Engineer: The target is an ATPase from Hungatella, possibly a single domain: MNCSALYFLYWPYYMENIVYMELLRRGYQVTVGKSGEREVDFIGARQKEKLYIQVFYLLASADTISRKFGVYDLIRDNYPKYVVSMDEFDFGRNGIKHKNIREFL

The starting design is a 75-residue minibinder: SFRELFDRAVEIAVEAYRKAPKEKREDIGNRGLEALIPAIVMDPEGLEELLRRPEKAIPSMRPAAARLREIARQQ

Here is the predicted structure of the unmutated complex.
Amino acid sequence: MNCSALYFLYWPYYMENIVYMELLRRGYQVTVGKSGEREVDFIGARQKEKLYIQVFYLLASADTISRKFGVYDLIRDNYPKYVVSMDEFDFGRNGIKHKNIREFL
Amino acid sequence: SFRELFDRAVEIAVEAYRKAPKEKREDIGNRGLEALIPAIVMDPEGLEELLRRPEKAIPSMRPAAARLREIARQQ
């Protein structure tokens, strides 16, 4: 198996791992979405704070944007909601913030 | 670049360890270094350089770094 064909699979996992560690560094308790369910990638909670984070490599299509932002339609609280990616363009919408991962970290 | 993001990730892992409650430090340190496994697959030549920083900043992370090197050999 040629490892270079797997690099595209590792970028999203790598970004998720970094975001997870950043939430731990900030003192959050982190709940991670499970495979096969449509849940938020990370929920960070501490004391009276909560935040939601979706992570993706590049928001290259309308379908991807719709999926990553649309998960929040089912979450009706007012806690901060993020989509974090490698994109430099600000895709923020409907009260959901977009962050380039370097800006988030 | 990939290296710049990795440099930040190492800083994050070290700070997460330093801020952790004493009873959770070893677990959080291990999780921090394990989070770097995909970066090692993507840049295997940089493994020793990439792991040197947490060992210098927090010597008690040496066992976790050694474990990560062993995992990388099994890839």

How does it sit?

Analyst: Every structure and outcome here is predicted; nothing is measured. Two binder helices cover a largely helical surface. Binder Phe2, Leu5, Phe6 and Pro38 meet an aromatic patch of target Tyr10, Trp11, Tyr13 and Tyr14, while binder Ile12 lies against target Met21 and Arg25.

Engineer: Take the binder mutations leucine 5 to threonine, phenylalanine 6 to methionine, arginine 8 to glutamine and lysine 19 to arginine. Stronger, weaker or unchanged?

Analyst: Binder Leu5 and Phe6 touch target Tyr14, and Arg8 hydrogen-bonds to target Leu105. The prediction is weaker, with no reliable pose, perhaps because the aromatic patch loses hydrophobic cover.

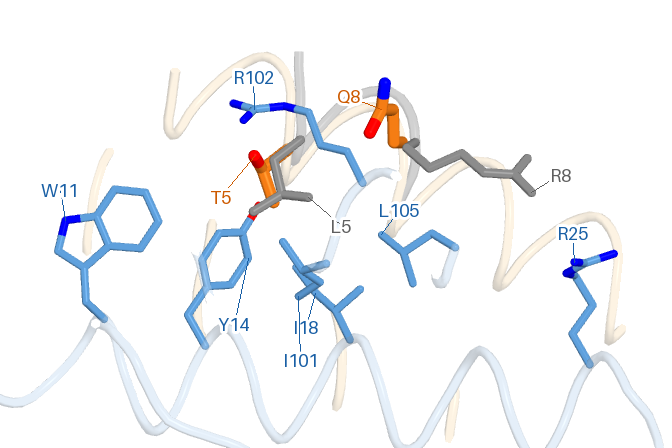
Leucine 5 to threonine and arginine 8 to glutamine, overlaid on the earlier pose near target Tyr14 and Leu105 (old side chains gray, new orange, target blue). Dashes in these pictures mark polar contacts in a single prediction; the text counts only contacts that most of the models share.

Engineer: I only have budget for improvements. Does phenylalanine 6 to aspartate, with isoleucine 28 to leucine, alanine 35 to arginine and alanine 39 to valine, qualify?

Analyst: Phe6 meets target Tyr14, and Ala35 target Asn17. It doesn't; predicted binding falls sharply. No dependable pose emerges, possibly because burying new charges is costly.

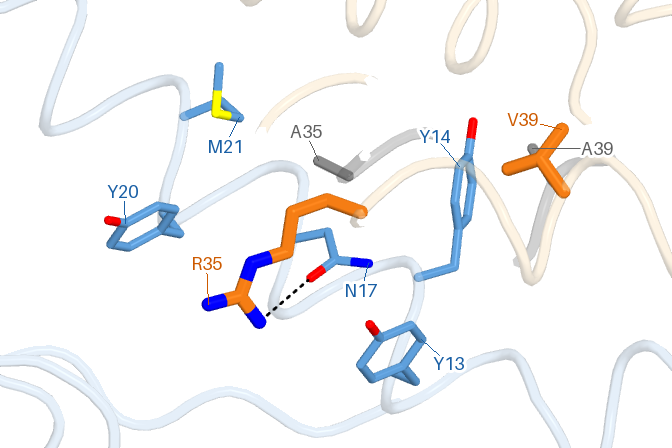
Alanine 35 to arginine and alanine 39 to valine near target Tyr14 and Asn17.

Engineer: Which way does binding move with phenylalanine 2 to methionine, arginine 31 to glutamate and alanine 35 to glycine?

Analyst: The originals touch target Trp11, Tyr20 and Asn17, respectively. Predicted binding moves downward, and placement is uncertain. Glycine may loosen the helix, or the charge reversal may hurt.

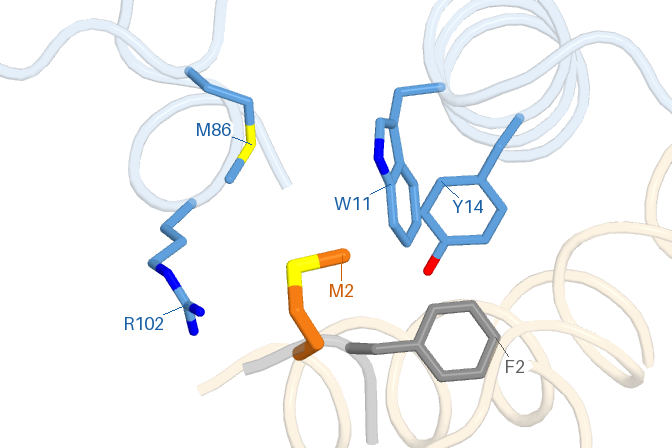
Phenylalanine 2 to methionine near target Trp11.

Engineer: If I introduce phenylalanine 2 to glutamate, valine 41 to isoleucine and leucine 47 to phenylalanine, does binding go down?

Analyst: Phe2 touches target Trp11, and Val41 target Tyr10. No, predicted binding rises greatly, making this the best design so far and the basis for further mutations. Glu2 keeps its contact and hydrogen-bonds to target Tyr7, while the larger Ile41 also reaches target Leu6. Either could help; Phe47 makes no consistent contact.

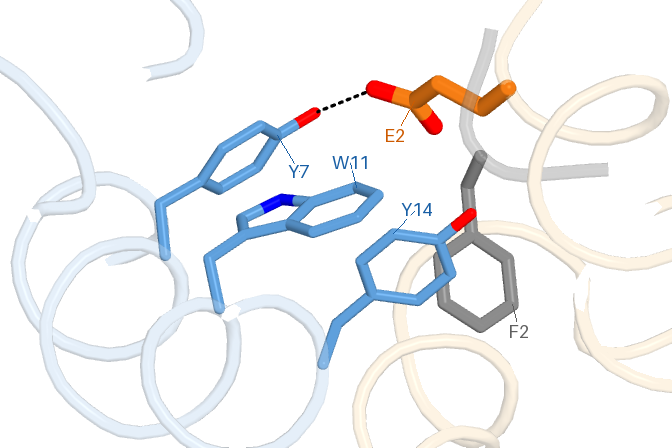
Phenylalanine 2 to glutamate near target Tyr7 and Trp11.

Engineer: Sort glutamate 4 to glutamine, alanine 13 to leucine, glutamate 15 to aspartate and alanine 35 to methionine: stronger, weaker or unchanged?

Analyst: Glu15 forms a salt bridge with target Arg25, and Ala35 now touches target Tyr14. Predicted binding is about unchanged, so the candidate isn't kept. Asp15 preserves the bridge, and Met35 adds target Asn17 and Ile18 without evident net benefit.

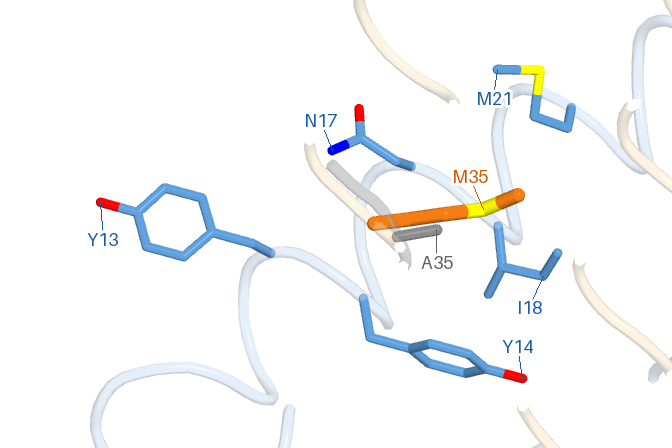
Alanine 35 to methionine near target Tyr14, Asn17 and Ile18.

Engineer: Do glutamate 2 to glutamine, isoleucine 28 to glutamine and arginine 31 to aspartate earn my budget?

Analyst: Ile28 touches target Leu24; Arg31 hydrogen-bonds to target Asn17 and lies along Tyr20 and Met21. No, computed binding plunges, leaving no trustworthy pose. Aspartate is probably too short to replace arginine.

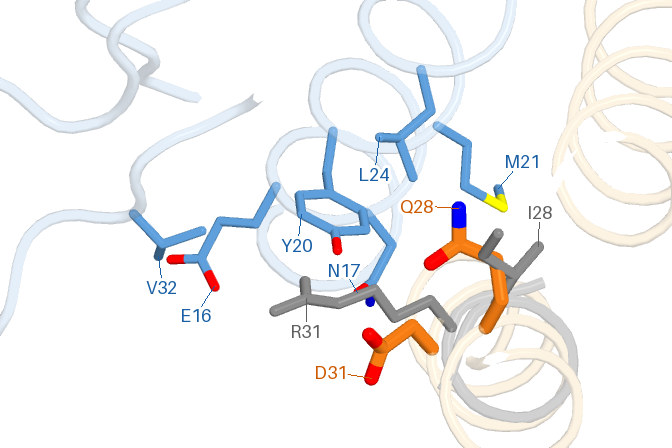
Arginine 31 to aspartate and isoleucine 28 to glutamine, overlaid on the earlier pose near target Asn17, Tyr20 and Leu24.

Engineer: Where does binding go with glutamate 4 to glutamine, leucine 5 to isoleucine, isoleucine 12 to alanine and isoleucine 28 to valine?

Analyst: Leu5 meets target Trp11, Tyr14 and Arg102; Ile12 nestles among target Ile18, Met21 and Leu105. Predicted binding goes far down, with the pose unresolved. Alanine may leave a hydrophobic gap.

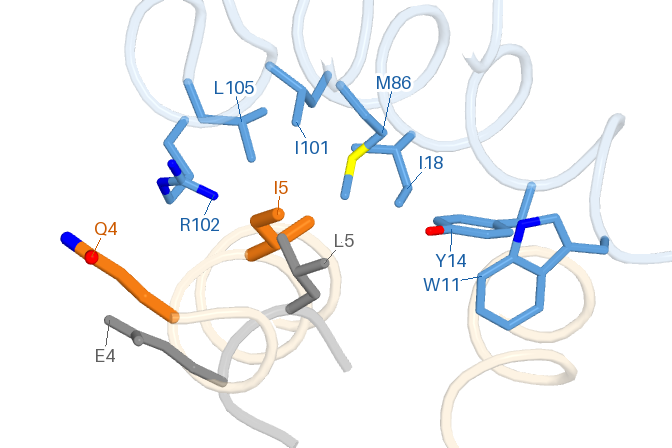
Leucine 5 to isoleucine and glutamate 4 to glutamine near target Tyr14 and Arg102.

Engineer: Does binding drop with glutamate 34 to glutamine, proline 38 to isoleucine and glutamine 75 to leucine?

Analyst: Pro38 fits against target Tyr10, Trp11 and Tyr14; Glu34 hydrogen-bonds to target Asn17, and Gln75 to target Tyr10. Yes, a large drop is predicted. Gln34 keeps its bond, Leu75 loses contact, and Ile38 trades target Trp11 for Tyr13, possibly shifting the binder.

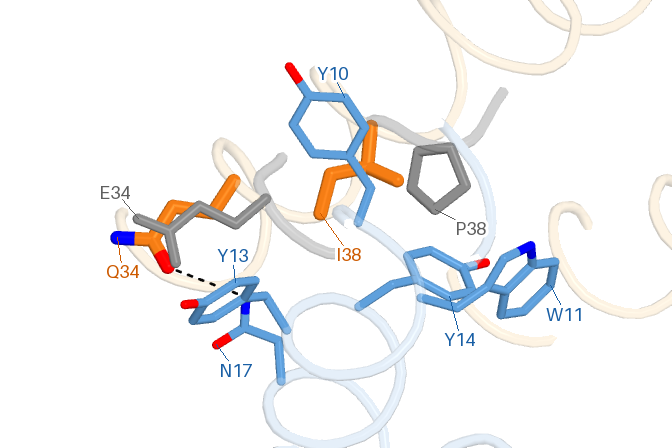
Proline 38 to isoleucine and glutamate 34 to glutamine near target Tyr10, Tyr13 and Asn17.

Engineer: Stronger, weaker or unchanged with serine 1 to threonine, leucine 5 to phenylalanine, arginine 8 to methionine and methionine 42 to leucine?

Analyst: Ser1 and Arg8 hydrogen-bond to target Arg102 and Leu105, respectively, and Leu5 touches target Trp11. Much weaker, by prediction. Both bonds vanish, and Phe5 leaves Trp11 for target Met86 and Ile101, perhaps fitting less well.

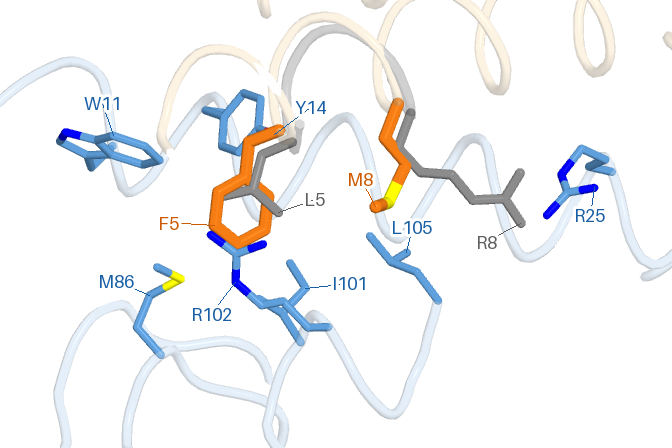
Leucine 5 to phenylalanine and arginine 8 to methionine near target Trp11, Ile101 and Leu105.

Engineer: Do serine 1 to arginine, phenylalanine 6 to leucine, alanine 13 to glutamine and arginine 31 to lysine qualify as an improvement?

Analyst: Phe6 covers target Trp11 and Tyr14, and Arg31 bonds to target Asn17. No, expected binding is far lower. Leu6 loses Trp11 and Lys31 loses the hydrogen bond, suggesting that similar chemistry cannot replace shape.

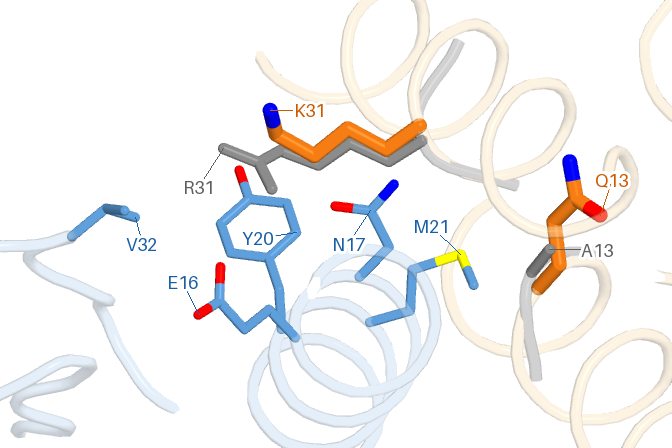
Arginine 31 to lysine and alanine 13 to glutamine near target Asn17 and Met21.

Engineer: Which direction with alanine 9 to glycine, alanine 13 to glutamine, proline 38 to alanine and isoleucine 41 to valine?

Analyst: Binder Ala9, Pro38 and Ile41 all touch the aromatic patch. Steeply downward in the prediction, without a convincing pose. Shrinking all three probably removes too much packing.

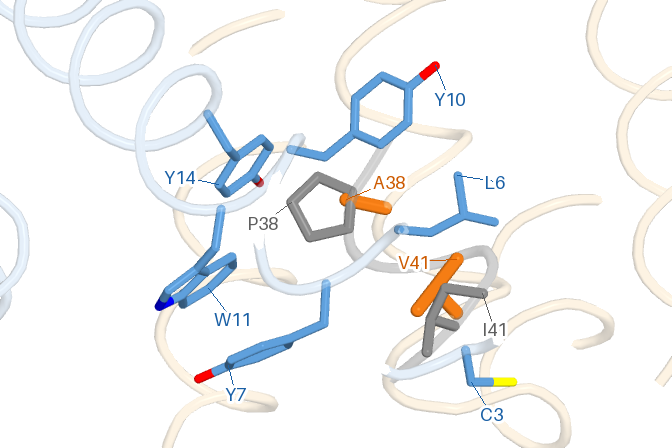
Proline 38 to alanine and isoleucine 41 to valine near target Leu6, Tyr10 and Tyr14.

Engineer: If I introduce isoleucine 28 to threonine, glutamate 34 to tryptophan and methionine 42 to tryptophan, does binding fall?

Analyst: Glu34 bonds to target Asn17, and Met42 touches target Tyr7 and Trp11. Yes, modelled binding falls heavily. Trp34 loses the bond and Trp42 retains only Tyr7, so the big rings seem poorly accommodated.

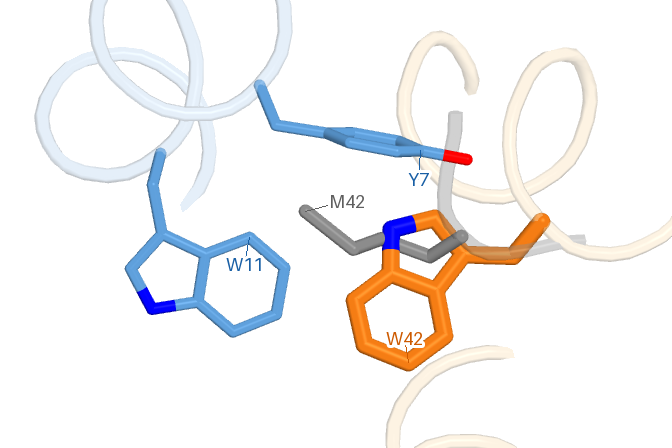
Methionine 42 to tryptophan near target Tyr7 and Trp11.

Engineer: How would you sort glutamate 15 to arginine, aspartate 27 to asparagine, glutamate 34 to glutamine and isoleucine 37 to leucine?

Analyst: The first three make polar contacts with target Arg25, Tyr20 and Asn17; Ile37 touches target Tyr10 and Tyr13. Predicted stronger, so this becomes the best design so far. Gln34 keeps its bond and adds target Tyr13, while Leu37 retains both tyrosines. Better packing may outweigh the lost salt bridge at 15 and hydrogen bond at 27.

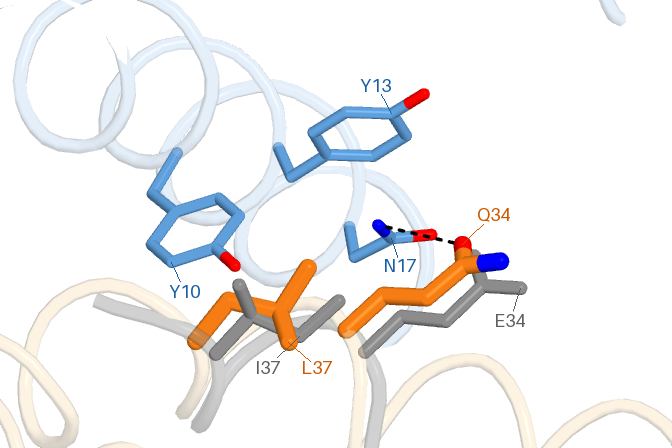
Isoleucine 37 to leucine and glutamate 34 to glutamine near target Tyr10, Tyr13 and Asn17.

Engineer: Are glutamate 4 to aspartate, phenylalanine 6 to tryptophan and proline 38 to alanine worth my budget?

Analyst: Glu4 pairs with target Arg102; binder Phe6 and Pro38 press against the aromatic patch. No, predicted binding drops greatly. Asp4 and Trp6 keep their partners, but Ala38 only grazes the patch, a plausible cause.

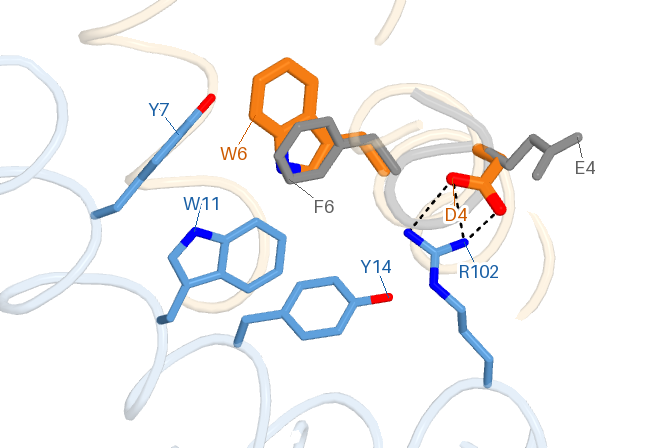
Phenylalanine 6 to tryptophan and glutamate 4 to aspartate near target Trp11 and Arg102.

Engineer: Which way with isoleucine 12 to valine, glutamine 34 to valine and proline 38 to valine?

Analyst: Their target partners include Met21, Asn17 and Tyr14, respectively. Computed binding moves far downward, with no clear placement. Valine lacks isoleucine's reach and glutamine's hydrogen bonding, and both may matter.

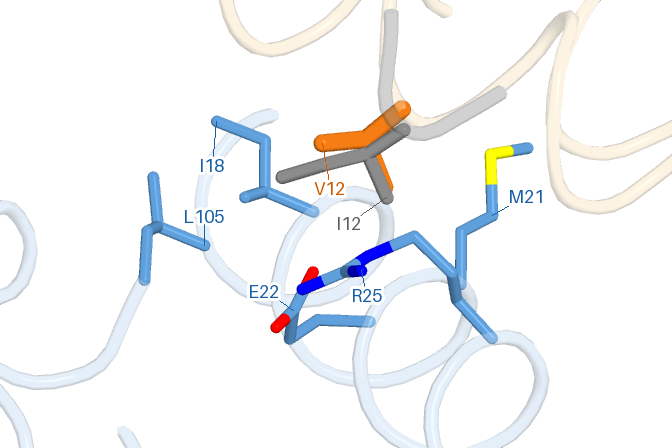
Isoleucine 12 to valine near target Ile18, Met21 and Leu105.

Engineer: Does binding decline with glutamate 4 to leucine, alanine 13 to serine, leucine 37 to isoleucine and isoleucine 41 to alanine?

Analyst: Glu4 bridges to target Arg102, and Ile41 spans target Leu6, Tyr7 and Tyr10. Yes, it is predicted to decline. The bridge disappears, Ala41 reaches only Tyr7, and Ile37 loses target Tyr13; each could contribute.

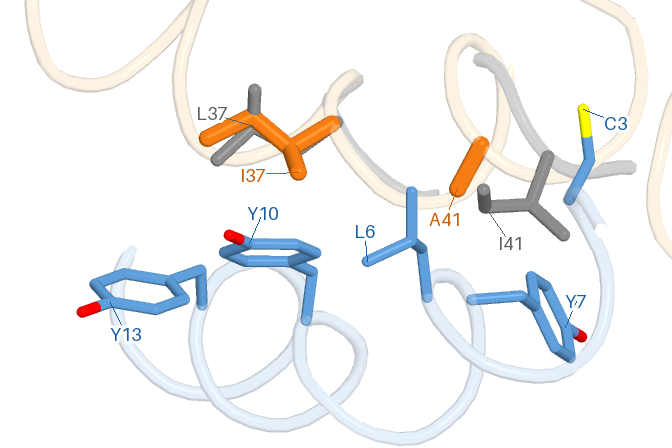
Isoleucine 41 to alanine and leucine 37 to isoleucine near target Tyr7, Tyr10 and Tyr13.

Engineer: Stronger, weaker or unchanged with phenylalanine 6 to tryptophan, arginine 15 to glutamate, leucine 37 to tyrosine and proline 38 to phenylalanine?

Analyst: Arg15 touches target Arg25; the others cover the aromatic patch. Predicted much weaker. Glu15 regains its salt bridge, but Trp6 and Phe38 leave target Trp11 and Tyr14, suggesting crowding.

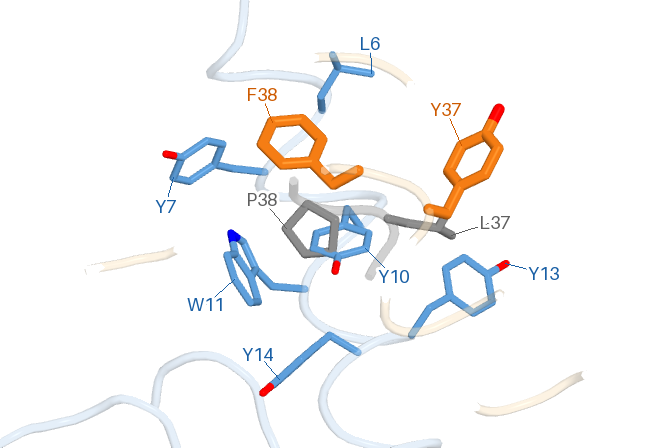
Proline 38 to phenylalanine and leucine 37 to tyrosine near target Tyr10, Trp11 and Tyr14.

Engineer: Does a candidate with glutamate 4 to lysine, leucine 5 to phenylalanine, lysine 24 to arginine and asparagine 27 to histidine qualify?

Analyst: Glu4 and Leu5 contact target Arg102; the others skim target Tyr20. It doesn't; predicted binding is far lower. Phe5 keeps leucine's partners, but Lys4 loses the salt bridge and Ser1 its bond to Arg102, possibly loosening that end.

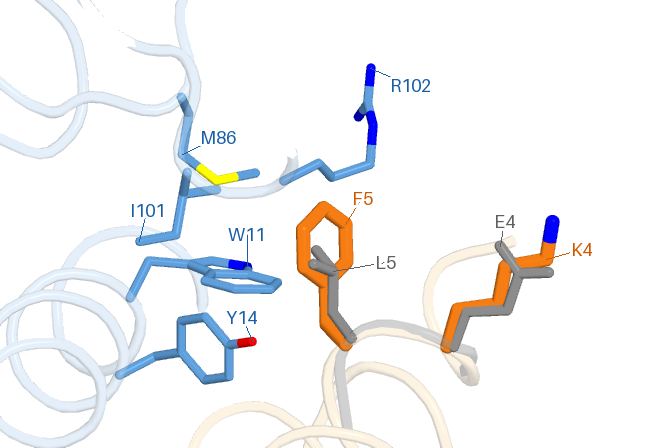
Leucine 5 to phenylalanine and glutamate 4 to lysine near target Tyr14 and Arg102.

Engineer: Which design is best overall?

Analyst: The one carrying Glu2, Arg15, Asn27, Gln34, Leu37, Ile41 and Phe47, confidently placed and predicted to bind far better than the start: SERELFDRAVEIAVRAYRKAPKEKRENIGNRGLQALLPAIIMDPEGFEELLRRPEKAIPSMRPAAARLREIARQQ

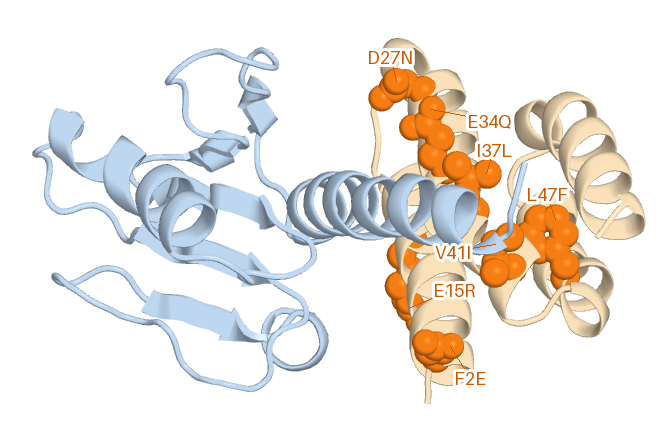
The final complex, target pale blue and binder pale orange, with mutated side chains as orange spheres.

Engineer: What does this target want?

Analyst: The predictions favor closely fitted hydrophobic side chains: binder Leu5, Phe6, Leu37, Pro38 and Ile41 on the aromatic patch, and Ile12 beside target Met21. Around these they favor binder Arg31 and Gln34 hydrogen-bonding to target Asn17, and Glu4 pairing with target Arg102.

They argue against replacing binder Leu5, Phe6, Arg31 or Pro38, shrinking Ile12 or Ile41, or crowding the patch with bigger rings. Because the mutations come in groups, each preference remains an inference.